# Mutations in an antibody Fv directed at a DUF35 domain-containing protein

The surface covered by the antibody Fv was a patch of cysteine-bearing loops and short strands, bordered by helices, on a DUF35 domain-containing protein from Verrucomicrobiota. All structures and binding outcomes described here were predicted by computation, and none was measured in an assay.

Target sequence: MSAPEEPTNNRLKQAEKITSHPEQYKVCEACGSIVVTRAVTCPSCHGYRFDASSFRVVSQAKDLAMRAAHSVLASDLM

Starting design: VH: QVQLVQSGAEVKKPGASVKVSCKASGYTFTSSYMHWVRQAPGQRLEWMGDIQPSNGGAGYNQKFKGRVTITRDTSASTAYMELSSLRSEDTAVYYCARFRFRYDTSWGQGTLVTVSS VL: DIVMTQSPLSLPVTPGEPASISCRSRQSLLAGNGNNVLAWYLQKPGQSPQLLIYKGSNRASGVPDRFSGSGSGTDFTLKISRVEAEDVGVYYCFQMGGGTPTFGGGTKLEIK

Predicted complex (target, then binder):
Amino acid sequence: MSAPEEPTNNRLKQAEKITSHPEQYKVCEACGSIVVTRAVTCPSCHGYRFDASSFRVVSQAKDLAMRAAHSVLASDLM
Amino acid sequence: QVQLVQSGAEVKKPGASVKVSCKASGYTFTSSYMHWVRQAPGQRLEWMGDIQPSNGGAGYNQKFKGRVTITRDTSASTAYMELSSLRSEDTAVYYCARFRFRYDTSWGQGTLVTVSS
Amino acid sequence: DIVMTQSPLSLPVTPGEPASISCRSRQSLLAGNGNNVLAWYLQKPGQSPQLLIYKGSNRASGVPDRFSGSGSGTDFTLKISRVEAEDVGVYYCFQMGGGTPTFGGGTKLEIK
């Protein structure tokens, strides 16, 4: 079952926002969610450990945008 | 190339303290957490605590009852783990490590700490 | 702390045969984003641990495809389709969710 075009477009727009300004984000070291730098805990797994390197943020954002279509979209970009 | 290089083996008496260092290279030291894990002979790996090097905030496994202190020196790209009130049960190899979702993890070579009378 | 139970404790295997290692967590390791916060490590004799599997099923870079991970939530399995001599060591499952990170008790894989 292919992903709806609207959710795919939202992922691409969110990924562009993140890759354009990677310094505003960080990646959860446990589950891979991308969160804003001011977040204290990960909303997905409740962890508190993050990787703020720009390479890691950009790489993770691109990976999430390119995921194969699923019946459920991850809420990683919060 | 990421490297985590630890200080050398130590022999201590019960009641003493030990401070193990972990010098990081090949990445931005302040960008991600550094963890400490130990392994007593024949035993499982055991997480001791971690530190966010950018602000020095540390978290600890309560098993150690406040005996462990984790610090860092950002100018030296080095993390430290100090374990006080040593007991013979603290004889172990102590590792520093980076845990990263999806990408290479990095472990130090390990530091043997022997606690004996 | 999330208790992680591995089985078997010891696993003697004939080279070329498959191996299977189980890890059960006392609490679900499925994060809200759909990722399992479960990794598998191999510690070869005299070495530091090395990552094999992350997210329960994803092979780490450079890990041979004879290694595979499966499962979700509380039950996870590591499989080796054809064991080689270089695979000897202790296998650990590991979780790093919201609380204290914990390792399983380990499974020692040996060539018989």

Residues are numbered sequentially along each chain, without a standard antibody scheme. In the starting model, the heavy chain covered target Glu29 and the stretch from Tyr48 to Ser53 and reached the adjacent helix, while the light chain lay over Ala30, Cys31, Ser44, Cys45 and Arg49. Each variant was built on the running best and compared with it.

## 1. Heavy-chain S31G and S32D

Heavy-chain S31G and S32D together were predicted to weaken binding. Ser31 had shared a backbone hydrogen bond with target Ala52 and touched Ser53, while Ser32 lay against target Asp51. The variant could not be placed reliably. Repulsion between the new aspartate and Asp51 is plausible, as is a loop loosened by glycine, but the two were not separated.

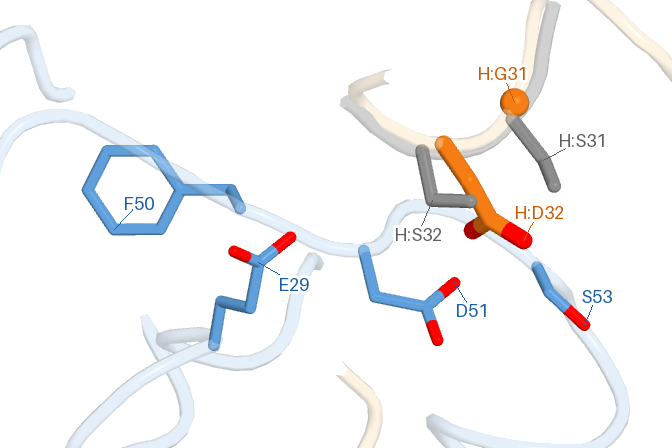
Heavy-chain S31G and S32D near target Glu29, Phe50, Asp51 and Ser53, with old side chains gray, new ones orange and target residues blue. In every panel, a dashed line is a polar contact in that particular model; the text counts only contacts that most of the models share.

## 2. Light-chain V37F

Light-chain V37F made a much poorer predicted binder. Valine had rested against target Ala30 and Cys31, and with phenylalanine no dependable binding position emerged. The ring was probably too large for this space.

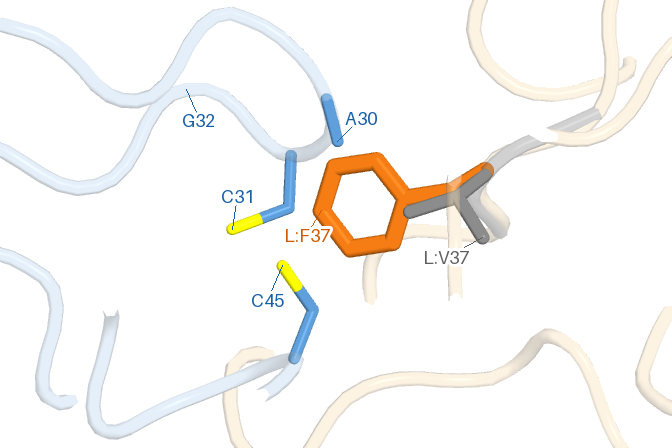
Light-chain V37F, superimposed on the earlier design's pose, with target Ala30, Cys31, Gly32 and Cys45.

## 3. Light-chain P101G

Light-chain P101G left predicted binding about the same and was not kept. Proline had leaned on target Arg49, which glycine only grazed. Light-chain Met96 lost contact with target Glu29 and Ala30, while heavy-chain Asp50 gained a hydrogen bond to target Tyr48. These shifts may have cancelled out.

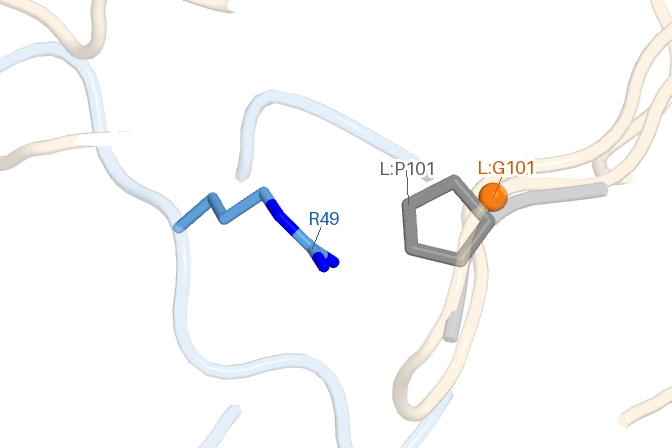
Light-chain P101G beside target Arg49.

## 4. Heavy-chain D50E and R102F

With heavy-chain D50E and R102F, the Fv was predicted to bind more tightly, and this variant became the running best. Glu50 preserved the salt bridge to target Arg49 and, being one methylene longer, also touched and hydrogen-bonded to Tyr48. Phe102 gave up the arginine's salt bridge to target Asp63 and found no consistent partner. Heavy-chain Tyr33 gained contact with target Glu29 but lost its hydrogen bond to the Tyr48 backbone. The contacts pointed to Glu50, although the pair alone could not establish that.

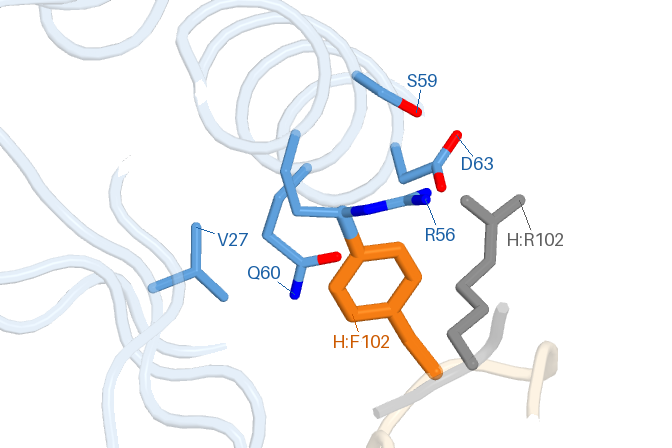
Heavy-chain R102F with target Val27, Arg56, Ser59, Gln60 and Asp63.

## 5. Heavy-chain S31Y

Predicted binding was essentially unchanged by heavy-chain S31Y, which was not retained. Tyrosine kept the backbone hydrogen bond to target Ala52 and the contact with Ser53, and exchanged the serine's hydrogen bond to Asp51 for packing against Ala52. The position apparently had room for a ring but gained little from it.

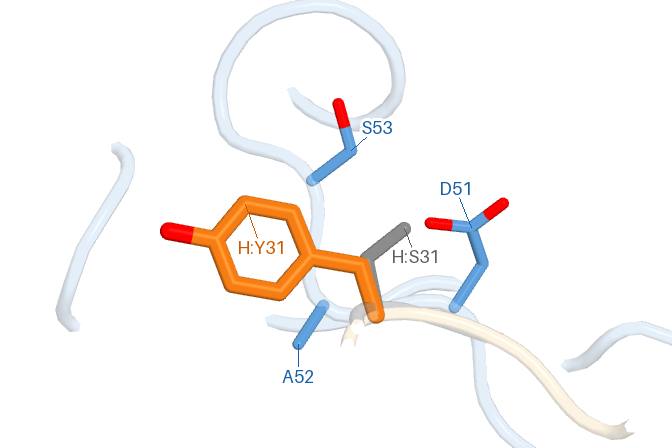
Heavy-chain S31Y with target Asp51, Ala52 and Ser53.

## 6. Heavy-chain Y33L and F101L

The variant carrying heavy-chain Y33L and F101L came out behind in the prediction. Tyr33 had spanned target Glu29, Tyr48 and Arg49, with a backbone hydrogen bond to Glu29, whereas Leu33 touched only Arg49. Leu101 kept its own backbone bond to Glu29 but met Ala30 in place of Cys31, Gly32 and Gln60. Either lost ring could have been responsible.

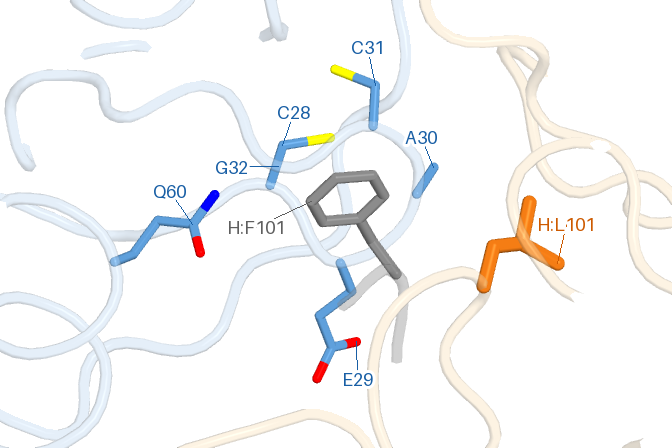
Heavy-chain F101L with target Cys28 through Gly32 and Gln60.

## 7. Heavy-chain S32F and F101L

Combining heavy-chain S32F with F101L was predicted to diminish binding sharply. The complex was too uncertain to show what replaced the contact of Ser32 with target Asp51, or those of Phe101 around target Glu29. A rigid, nonpolar ring may have suited the Asp51 carboxylate poorly, though its effect was not isolated.

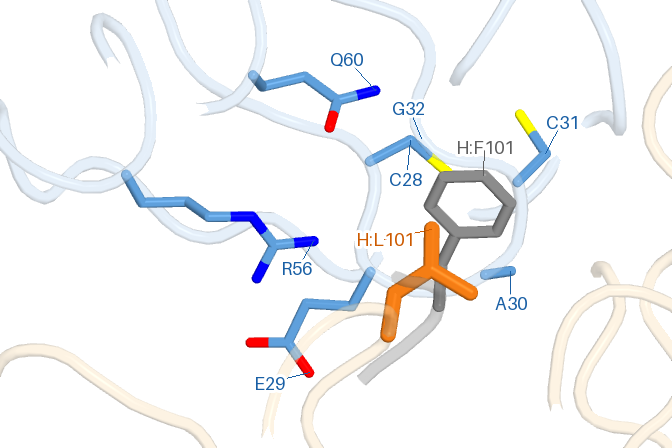
Heavy-chain F101L with target Cys28 through Gly32, Arg56 and Gln60.

## 8. Heavy-chain S32R and light-chain G98S

Heavy-chain S32R with light-chain G98S came out about level in the prediction, and neither was carried forward. Arg32 added a salt bridge to target Asp51, and Ser98 touched target His46 where glycine had only skimmed the loop. Heavy-chain Tyr33, however, lost its packing against target Glu29. A long, oppositely charged side chain thus seemed acceptable beside Asp51, without evident benefit.

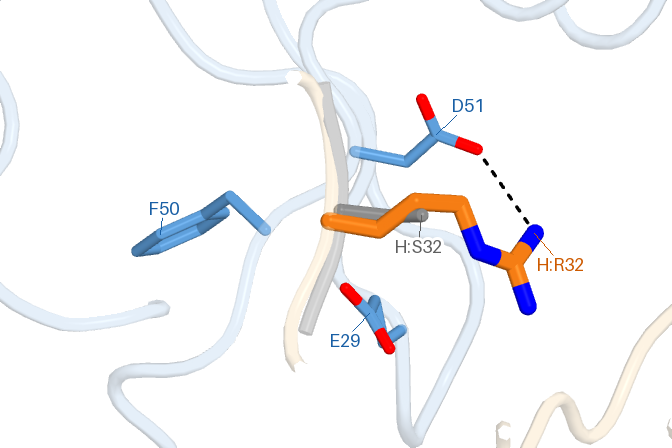
Heavy-chain S32R with target Glu29, Phe50 and Asp51.

## 9. Light-chain V37W

The light-chain V37W variant was predicted to bind far more weakly. As with phenylalanine, replacing the valine that faced target Ala30 and Cys31 left no trustworthy model of the complex. Both results suggested a tight space unable to hold an aromatic ring.

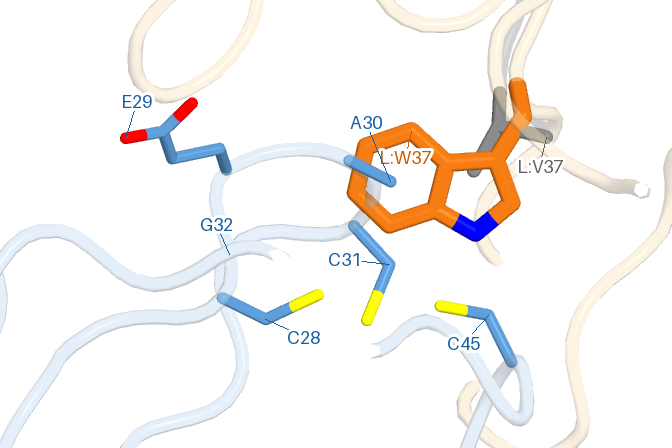
Light-chain V37W, superimposed on the earlier design's pose, with target Cys28 through Gly32 and Cys45.

## 10. Heavy-chain F101D and light-chain P101E

Heavy-chain F101D and light-chain P101E produced a poorer predicted binder. Each acid formed a salt bridge, Asp101 with target Arg56 and Glu101 with target Arg49. However, the phenylalanine's contacts with target Cys31 and Gln60 disappeared, and light-chain Met96 and Gly97 both let go of Arg49. The new ion pairs may not have repaid these losses and the cost of removing water from two carboxylates.

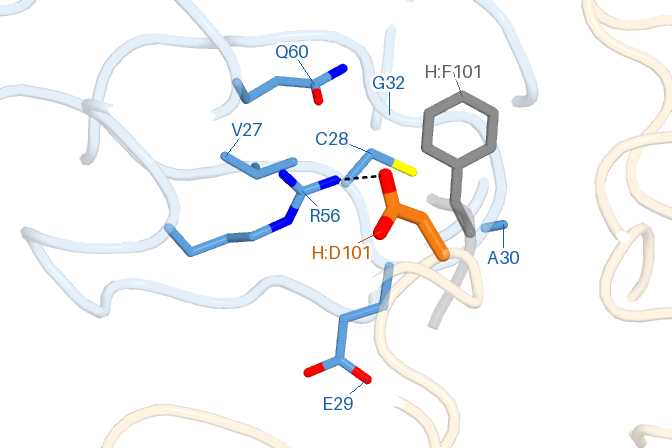
Heavy-chain F101D with target Val27 through Ala30, Gly32, Arg56 and Gln60.

## 11. Light-chain G97I

Light-chain G97I was predicted to strengthen binding and joined the running best. The glycine's backbone hydrogen bond to target Arg49 gave way to packing of isoleucine against Cys45. Further contacts appeared between heavy-chain His35 and target Arg49, light-chain Ala31 and target Cys31, and light-chain Met96 and target Ala30, although Ala31 moved off target Ser44. The nonpolar side chain probably helped seat the light chain against the cysteine-bearing loops.

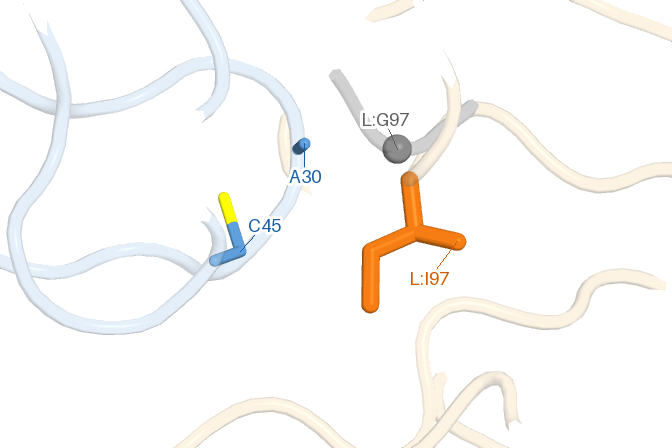
Light-chain G97I with target Ala30 and Cys45.

## 12. Heavy-chain F101L and light-chain G32N

Heavy-chain F101L paired with light-chain G32N came out ahead in the prediction, and both were carried forward. By this stage, the only steady contact of Phe101 was its backbone hydrogen bond to target Glu29, which leucine preserved. Asn32 kept the backbone bond to target Ser44 and added packing against it. Heavy-chain Arg100 and Phe102 gained contact with target Glu29, and Phe102 also with Cys28.

Neither mutation could be credited alone. Still, the result suggested that the setbacks in variants 6 and 7 arose from the accompanying mutations or the earlier background.

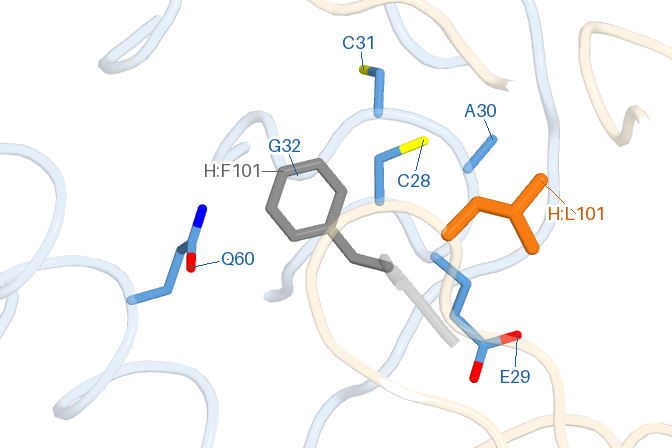
Heavy-chain F101L with target Cys28 through Gly32 and Gln60.

## 13. Heavy-chain Y33F

Heavy-chain Y33F was predicted to diminish binding. Phenylalanine stayed against target Tyr48 and Arg49 but lost both the packing and the backbone hydrogen bond with Glu29. Heavy-chain Arg98 also lost a salt bridge to target Asp51, and heavy-chain Arg100 and Phe102 drew away from target Glu29 and Val27, respectively. The tyrosine hydroxyl therefore seemed to help position this region, though the contacts did not reveal how.

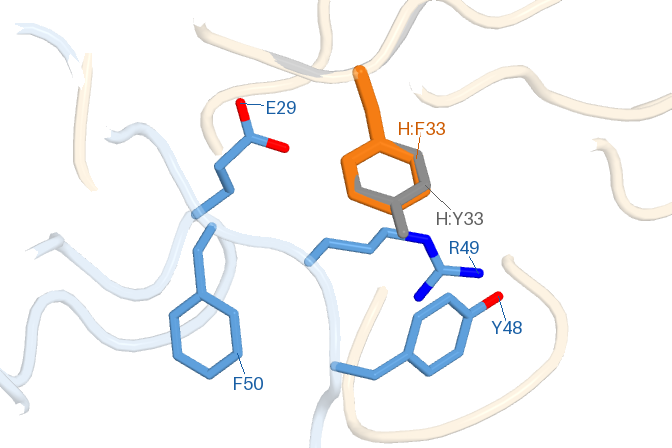
Heavy-chain Y33F with target Glu29, Tyr48, Arg49 and Phe50.

## 14. Heavy-chain S32V and Y103W

Heavy-chain S32V and Y103W were together predicted to weaken binding greatly. Val32 still touched target Asp51, but the hydrogen bond from heavy-chain Ser31 and the salt bridge from heavy-chain Arg98 to that aspartate were gone. Trp103 spread over target Val27, Arg56 and Gln60 while forfeiting the tyrosine's hydrogen bond to Arg56. Broader packing apparently did not compensate for the lost polar interactions.

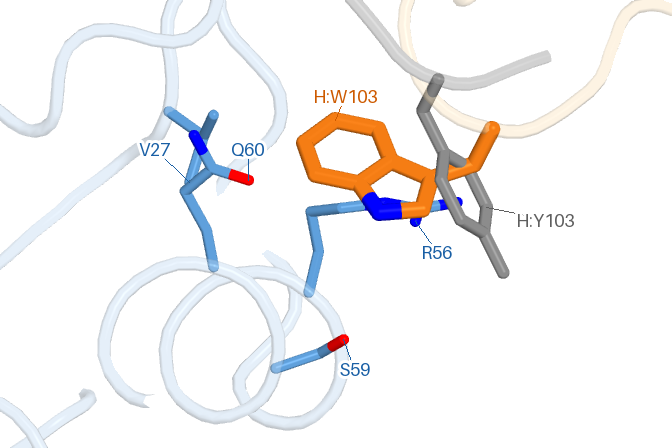
Heavy-chain Y103W with target Val27, Arg56, Ser59 and Gln60.

## 15. Light-chain N33Y and V37I

Light-chain N33Y with V37I fell far behind in the prediction. Asn33 had hydrogen-bonded to the target Cys31 backbone and to Ser33 and Asp76, whereas tyrosine merely touched Ser44. Ile37 kept target Cys31 but traded Ala30 for Cys45. New hydrogen bonds from light-chain Asn32 and Lys55 to the target backbone did not make up the difference. Loss of the amide's network was a likely cause, though crowding by isoleucine could have contributed.

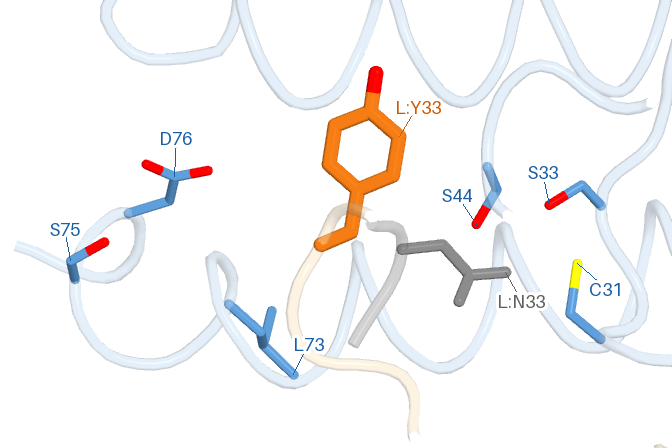
Light-chain N33Y with target Cys31, Ser33, Ser44, Leu73, Ser75 and Asp76.

## 16. Heavy-chain S32G and Y33N

A much poorer predicted binder resulted from heavy-chain S32G and Y33N. Gly32 scarcely reached target Asp51. Asn33 retained the backbone hydrogen bond to target Glu29 but none of the ring's packing against Glu29, Tyr48 and Arg49, and heavy-chain Glu50 shifted its packing from Tyr48 to Arg49. The smaller residues probably left this part of the interface underfilled.

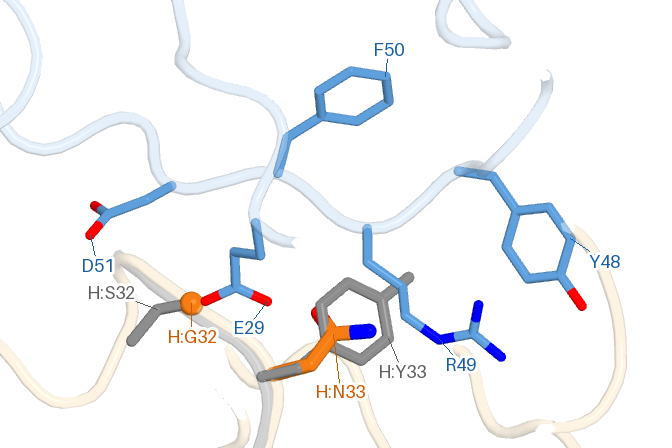
Heavy-chain Y33N and S32G with target Glu29 and Tyr48 through Asp51.

## 17. Heavy-chain Y33E and E50V

The Fv bearing heavy-chain Y33E and E50V was predicted to bind much more weakly. No reliable arrangement with the target was found. The mutations removed both the ring and the carboxylate that had engaged target Tyr48 and Arg49, and introduced an acid where it might repel target Glu29.

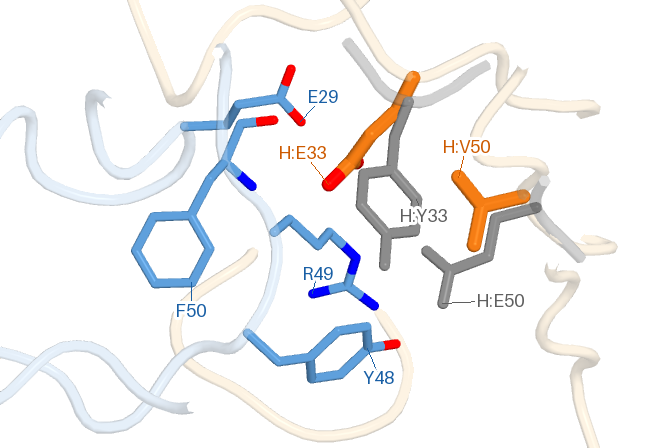
Heavy-chain Y33E and E50V, superimposed on the earlier design's pose, with target Glu29, Tyr48, Arg49 and Phe50.

## 18. Heavy-chain E50D

Heavy-chain E50D, which restored the starting residue, was predicted to weaken binding. Aspartate maintained the salt bridge to target Arg49 but neither touched nor hydrogen-bonded to Tyr48. Heavy-chain Ser31 and light-chain Asn33 also lost hydrogen bonds to target Asp51 and Asp76, respectively. Because the charge was unchanged, the result implicated glutamate's extra reach and supported a contribution from D50E in variant 4.

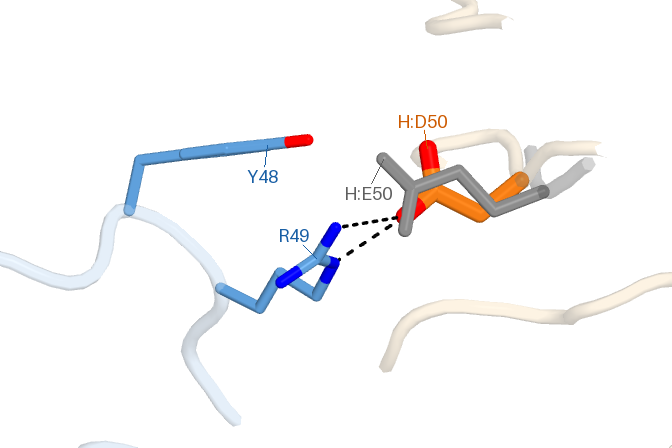
Heavy-chain E50D with target Tyr48 and Arg49.

## The final design

The overall best was variant 12, which carried heavy-chain D50E, F101L and R102F and light-chain G32N and G97I. It was a far better predicted binder than the starting design, with a confidently modelled interface.

Final design: VH: QVQLVQSGAEVKKPGASVKVSCKASGYTFTSSYMHWVRQAPGQRLEWMGEIQPSNGGAGYNQKFKGRVTITRDTSASTAYMELSSLRSEDTAVYYCARFRLFYDTSWGQGTLVTVSS VL: DIVMTQSPLSLPVTPGEPASISCRSRQSLLANNGNNVLAWYLQKPGQSPQLLIYKGSNRASGVPDRFSGSGSGTDFTLKISRVEAEDVGVYYCFQMIGGTPTFGGGTKLEIK

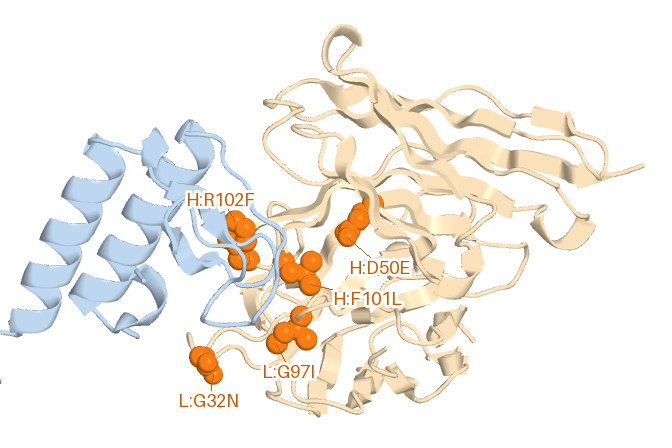
The whole final complex, with the target pale blue, the binder pale orange and side chains that differ from the start as orange spheres.

## What the target wants from a binder

Around target Glu29, Tyr48 and Arg49, the predictions favored tyrosine at heavy-chain 33 and an acid long enough to reach both Tyr48 and Arg49 at heavy-chain 50. Over the cysteine-bearing loops, they favored compact valine at light-chain 37, nonpolar isoleucine at 97 and, less certainly, hydrogen-bonding asparagines at 32 and 33.

In the final model, heavy-chain Ser31, Ser32, Arg98 and Arg100 surrounded target Asp51. Heavy-chain Leu101 held Glu29 through its backbone, Phe102 had settled across the target from Val27 to Gly32 and against Arg56 and Gln60, and Tyr103 hydrogen-bonded to Arg56. These last three residues were never tested singly.

The predictions disfavored aromatic rings at light-chain 37, a shorter acid at heavy-chain 50 and every replacement tried for heavy-chain Tyr33. Acidic, nonpolar or glycine residues at heavy-chain 32 also fared poorly, though always alongside another mutation. Added salt bridges brought no predicted gain in variants that also lost existing packing.